Minibinder mutations at a helical surface of MjaVIP

The binder covered a mostly helical surface of MjaVIP, a putative type II restriction enzyme from Methanocaldococcus jannaschii. Isoleucine, leucine, valine and phenylalanine side chains formed the middle of this patch, and charged residues lined its rim. All structures and binding changes described here were computed by modelling the interface, and none was measured.

Target sequence: MLHFGGFIMEINHISKILEKEREEYIRNKVEEYLKQGFSKDDAVNKANQSWRTYIGHRIQDVIYNLLKKFLKDSGLKVTTDKALNNRNLPEELDKVKRLIAINYGEYLFLPDADVIVYKVENNDIKIIAIISVKNSFRERRFETTYWKLKLKESPVTSHIKVFLATPDKDNEISYKCPNGKPKKMRIILEYELDGIYFLKEDFEETEKAKHFGKIVEDIIEISKKL

Starting binder, 83 residues: SDLEKRAEMLIEFAEYLIRLAEELLEEGRPKFAIEWLKMAVKFLQLALELARKNNLDELAERIEKLIERAKELIERAEKIKES

In silico complex, binder last:
Amino acid sequence: MLHFGGFIMEINHISKILEKEREEYIRNKVEEYLKQGFSKDDAVNKANQSWRTYIGHRIQDVIYNLLKKFLKDSGLKVTTDKALNNRNLPEELDKVKRLIAINYGEYLFLPDADVIVYKVENNDIKIIAIISVKNSFRERRFETTYWKLKLKESPVTSHIKVFLATPDKDNEISYKCPNGKPKKMRIILEYELDGIYFLKEDFEETEKAKHFGKIVEDIIEISKKL
Amino acid sequence: SDLEKRAEMLIEFAEYLIRLAEELLEEGRPKFAIEWLKMAVKFLQLALELARKNNLDELAERIEKLIERAKELIERAEKIKES
Repeated sequence: MLHFGGFIMEINHISKILEKEREEYIRNKVEEYLKQGFSKDDAVNKANQSWRTYIGHRIQDVIYNLLKKFLKDSGLKVTTDKALNNRNLPEELDKVKRLIAINYGEYLFLPDADVIVYKVENNDIKIIAIISVKNSFRERRFETTYWKLKLKESPVTSHIKVFLATPDKDNEISYKCPNGKPKKMRIILEYELDGIYFLKEDFEETEKAKHFGKIVEDIIEISKKL
Repeated sequence: SDLEKRAEMLIEFAEYLIRLAEELLEEGRPKFAIEWLKMAVKFLQLALELARKNNLDELAERIEKLIERAKELIERAEKIKES
């Protein structure tokens, strides 16, 4: 059992760490864009976009490395959609890519998954889960649910668990509405996905909505059933 | 043993965090680096607790050296932050 109280508490603080540098990063980027000739309003907008891109990549990288290191002793392997898009794939990753591809007639697309967990048994590859990482839900808020629905349509991919990992920076799905009802986006995401894992301490917990530190144990348990 | 494997997982993730912090220091971001180093130290302290409770003395010594290194990096990062 990999469940540690201290382990879970530290992992839940990742989002707090990521936010501590935001003010300085944005201030420096605003100055940089102003020197390039952009208006103040345009410089602020560009600086915020730059921060969102930077922090999104950082969250994905941390999650990838965490899962890779904590799942390996359980016989589970971890890759990324970025790695699967390389031209010269090792045979193993080429098989992973084929096993998650979605057929649109003449075209094959990969789900927009940031991190993929799989195992190899008897020379066969079994995809266990994909994890989508969202810092906020301002655009493409239902992308993860769309990919879950598409994966469910094929007997080859229907077993794949689809998880959302998020700090939910703007509290778009963390809390109920003032009238006590869950927010519509939270209802839909929680219903359609196999789990939502929060990179923060304070949110409405449910059977499917958990602290991110629980994801390692959950993935290992799922893999034992396959 | 399973306990040694658990400690090693914590150590490996902490080593990743230390490398992340070193990259951030090279990018001129000591405040950000310090926070990742503090997290690395906490994971190493968890690993040290496991090693000591299970009488894994060589592993405990290795972990203590890593904690010392991470704390030295924090001190270096604090000086860069203040300059």

The binder met the target with its first two helices and the loop between them. Each design was made from, and compared with, the working design, meaning the best one up to that point. All mutations were in the binder.

The first design combined M9L, K42R and F43I, and probably ranked worse than the start. On helix 1, M9 had touched target L2, F70 and D73, whereas the shorter, branched leucine reached only F70. On helix 2, R42 preserved the salt bridge to target E10, and I43 added target F7. Lost reach at position 9 may have outweighed that gain, and the starting design was retained.

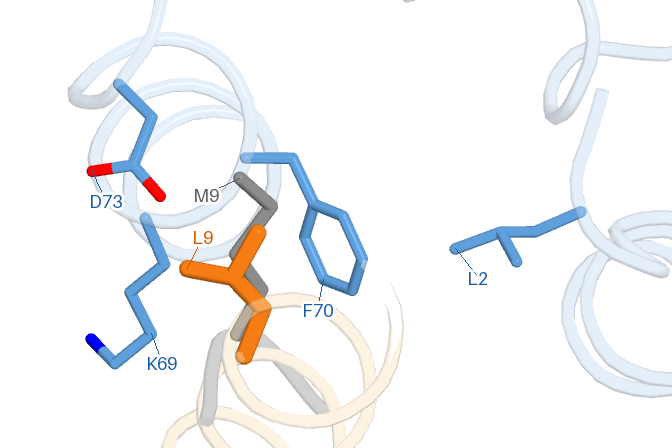
M9L is shown near target L2, K69, F70 and D73, with the old side chain gray, the new one orange and target residues blue. These views use one predicted model apiece and draw its polar contacts as dashes; a bond that most other predictions lack is treated as absent in the text.

E27Y with K42R was expected to reduce affinity greatly. E27, at the end of helix 1, had only grazed target Y54, while K42 had paired with target E10. The mutated binder could not be placed reliably on the target, so there were no new contacts to explain the loss. The design was dropped.

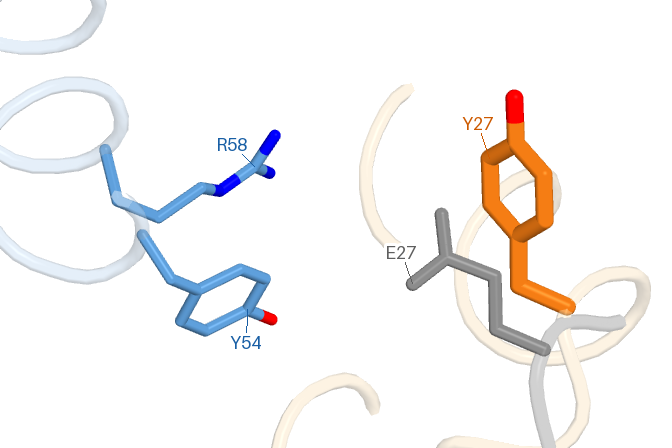
E27Y is shown beside target Y54 and R58.

L10Y and F13W together left the ranking about where it was. On helix 1, Y10 held target F70 but gave up F7. The larger ring of W13 reached target I11 and stayed against N65, L66 and F70, while losing V62 and K69. The extra aromatic bulk seemed merely to trade contacts, and neither mutation was kept.

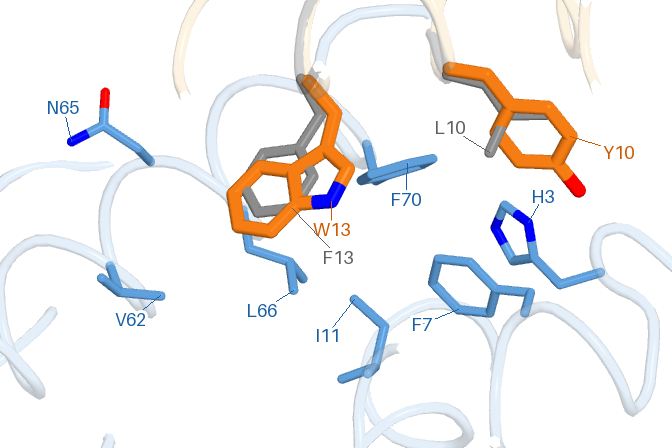
F13W and L10Y are shown among target F7, I11, V62, N65, L66 and F70.

A design with E12D, K42R and L46M ranked better. On helix 2, L46 had rested on target F7, and the longer, flexible methionine also covered G6, where the lack of a side chain allows close approach. D12 and R42 maintained the salt bridges to target K72 and E10, respectively, and binder F43 picked up target I11. Fuller packing was a plausible cause, though no mutation was tested alone. All three entered the working design.

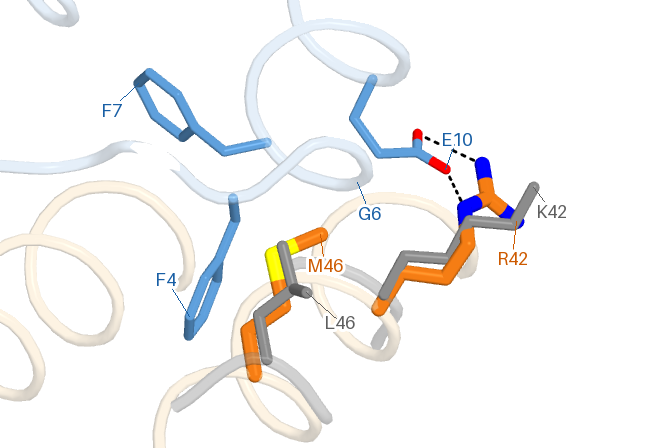
L46M and K42R are shown with target F4, G6, F7 and E10.

With R29L, F32K, W36Y and R42N, the binder ranked far worse. Beforehand, loop residue R29 had touched target Y25, F32 had lain against target E21, and R42 had paired with target E10. W36 had covered the hydrophobic cluster of target I14, I17, L18 and V62. No dependable binding arrangement emerged afterward, and the set was discarded. Shrinking that central ring and removing a salt bridge could both have contributed.

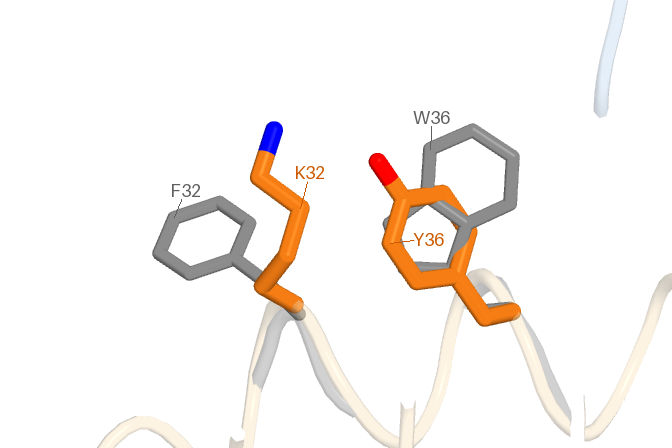
F32K and W36Y are shown with the old binder laid onto the new pose, where no target residue is near enough to be drawn.

The combination of M9Q, D12E, K31Y and M39L was expected to enhance affinity. Q9 packed against target F70 as methionine had, and its amide added hydrogen bonds to the F70 backbone and to target D73, which may have suited this partly polar edge. E12 kept the bridge to target K72. L39 stayed on target I17 and exchanged I14 for E10. K31 had only brushed target E24, and Y31 found no steady partner. The four were carried forward together, their separate effects unknown.

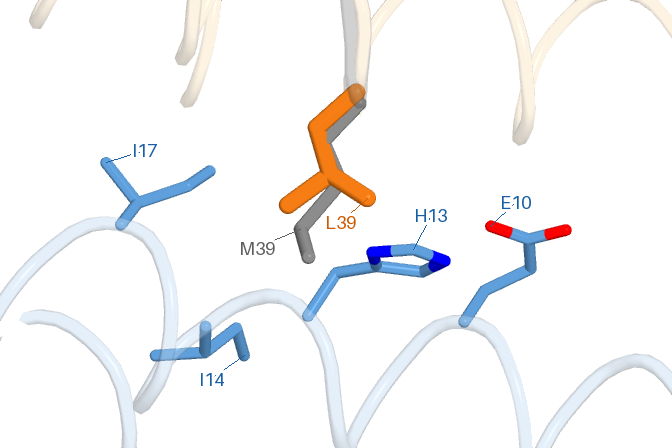
M39L is shown with target E10, H13, I14 and I17.

Y31K paired with E35L ranked worse and was set aside. On helix 2, E35 had both leaned on target I17 and formed a salt bridge with target K20. Leucine touched target I14 and I17 but could not pair with a charge, and K31 scarcely met target E21. The binder also shifted, with its W36 losing target I17 and L18. The glutamate may therefore have helped hold the helix in register.

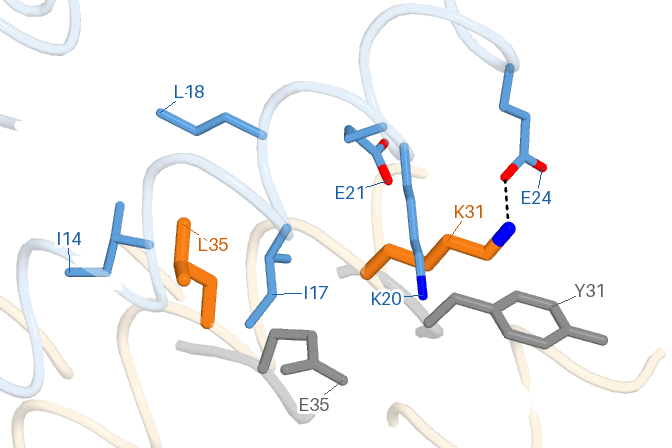
E35L and Y31K are shown with target I14, I17, L18, K20, E21 and E24.

On its own, K5R was expected to reduce affinity slightly. Either side chain, near the start of helix 1, lay against target D73. With arginine, binder R6 and L10 gained contacts near the target's N terminus, but Q9 lost its hydrogen bond to target D73 and W36 lost target I14. The bulkier charged group may have unsettled the fit, and lysine stayed.

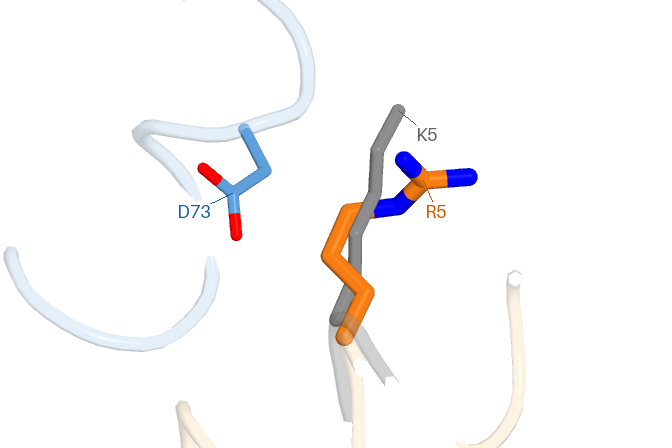
K5R is shown next to target D73.

The single mutation F32I ranked better. Early in helix 2, phenylalanine had lain across the charged target residues K20, E21 and E24. Isoleucine kept K20 and E21 but met the hydrophobic I17 in place of E24, probably a more suitable partner for a nonpolar side chain. Farther along, binder R42 gained a hydrogen bond to target H13. I32 joined the working design.

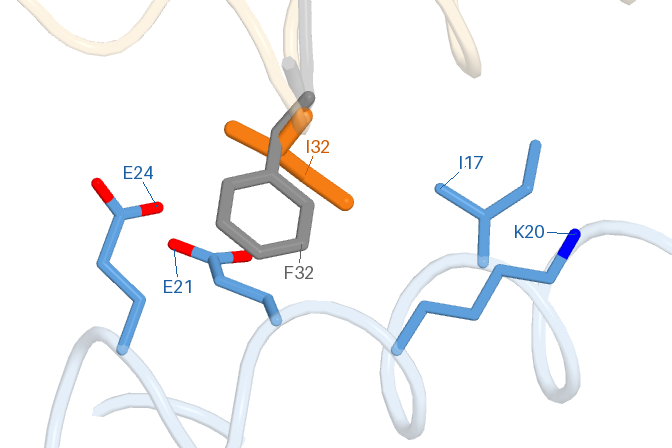
F32I is shown against target I17, K20, E21 and E24.

L10Y, Y31K and I32F were expected to leave affinity essentially unchanged. F32 moved from target I17 back to E24, which K31 only grazed, and binder R42 lost its bond to target H13. Y10 added target F7 to the F70 contact made by leucine, perhaps offsetting those losses, although it had lost F7 when tried alongside W13. The working design stood.

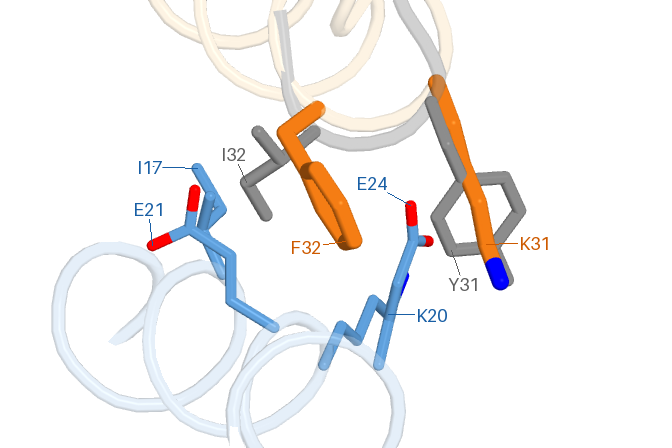
I32F and Y31K are shown with target I17, K20, E21 and E24.

E12D with Y31K and I32F ranked about level with the working design and was not adopted. The shorter acid at position 12 still touched target K69 and paired with K72, while position 31 remained peripheral. F32 again exchanged target I17 for E24. The contacts did not explain why restoring phenylalanine cost so little here.

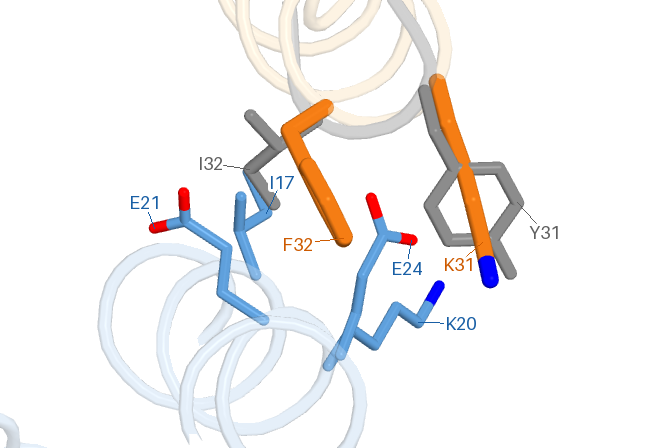
Target I17, K20, E21 and E24 are drawn around I32F and Y31K.

Combining K5R, Y31K and I32F gave a slightly worse ranking. R5 touched target D73 just as lysine had, and K31 made little contact. F32 gave up target I17, and the hydrogen bond from binder R42 to target H13 disappeared. The direction agreed with the earlier single mutations at positions 5 and 32, and nothing was carried forward.

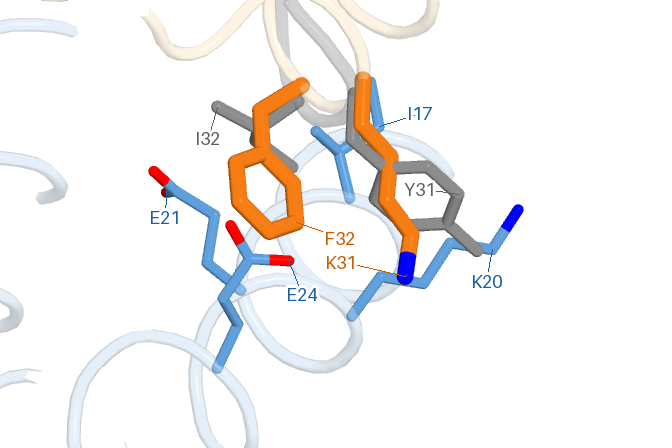
I32F and Y31K appear beside target I17, K20, E21 and E24.

A design carrying E27D, Y31R and I32F was expected to reduce affinity a little. Neither acid at position 27 had a consistent partner, and R31 only skimmed target E24. F32 lost target I17, and binder M46 lost target G6. Those packing changes seemed the likelier cause, and the design was left behind.

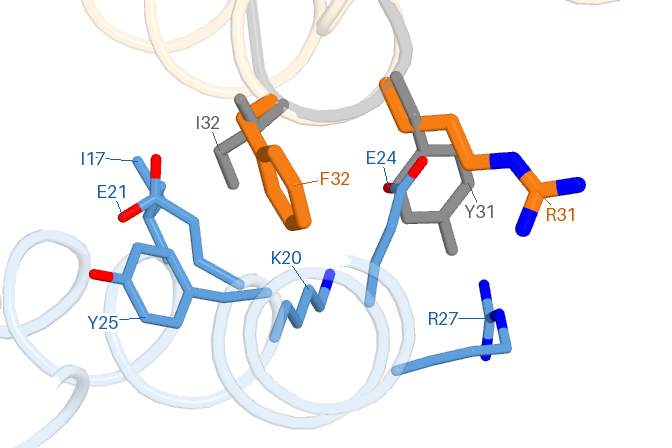
I32F and Y31R are shown with target I17, K20, E21, E24, Y25 and R27.

K5Y, Y31K and I32F together ranked worse. Y5 still lay against target D73 but lacked lysine's complementary charge. F32 lost target I17 and K20 while gaining E24, and binder R42 no longer bonded to target H13. A new salt bridge from K31 to target E24 apparently did not compensate.

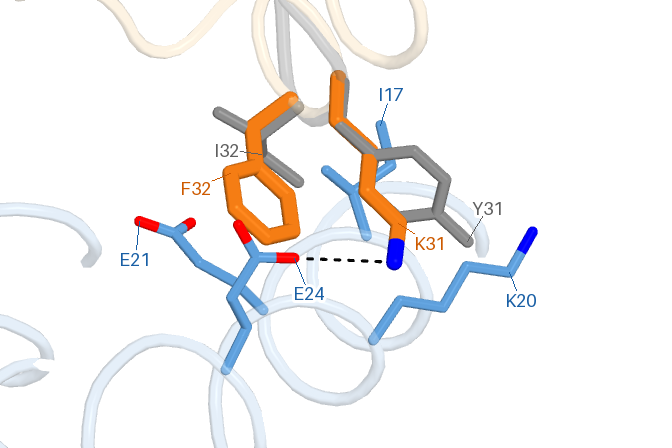
I32F and Y31K are drawn near target I17, K20, E21 and E24.

The best design overall was the one produced by F32I. It carried M9Q, K31Y, F32I, M39L, K42R and L46M, had a confidently predicted interface, and ranked far better than the start.

Final sequence: SDLEKRAEQLIEFAEYLIRLAEELLEEGRPYIAIEWLKLAVRFLQMALELARKNNLDELAERIEKLIERAKELIERAEKIKES

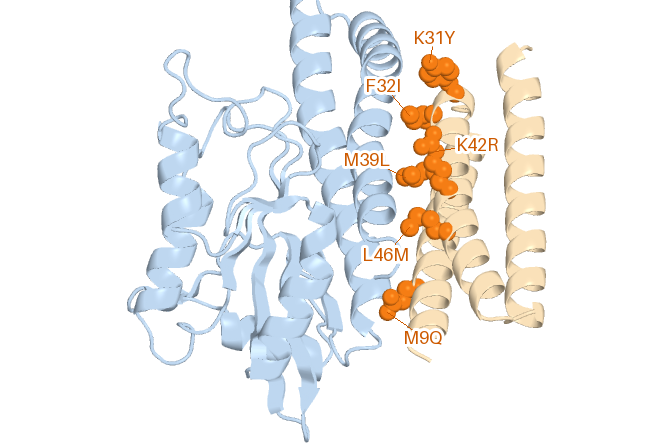
The whole final complex is shown with the target pale blue, the binder pale orange and the side chains that differ from the start as orange spheres.

The predictions favored a binder with a hydrophobic center and matched polar edges. In the best design, binder L10 and F13 covered target F70, W36 and L39 gathered around target I17, and F43 and M46 met target F7. The clearest single gain came from isoleucine over phenylalanine at position 32, although some combinations masked it. Around the rim, the favored pattern placed K5 and a hydrogen-bonding Q9 by target D73, either acid at position 12 by target K72, Y16 by target D61, E35 by target K20 and R42 by target E10. Q9, L39, R42 and M46 were supported only as parts of groups, and position 31 made little contact. The predictions leaned against replacing K5 and, on the evidence of combined mutations, against making position 35 hydrophobic, putting tyrosine at 27, or changing positions 29, 32, 36 and 42 at once in ways that reversed their polarity or cut their bulk.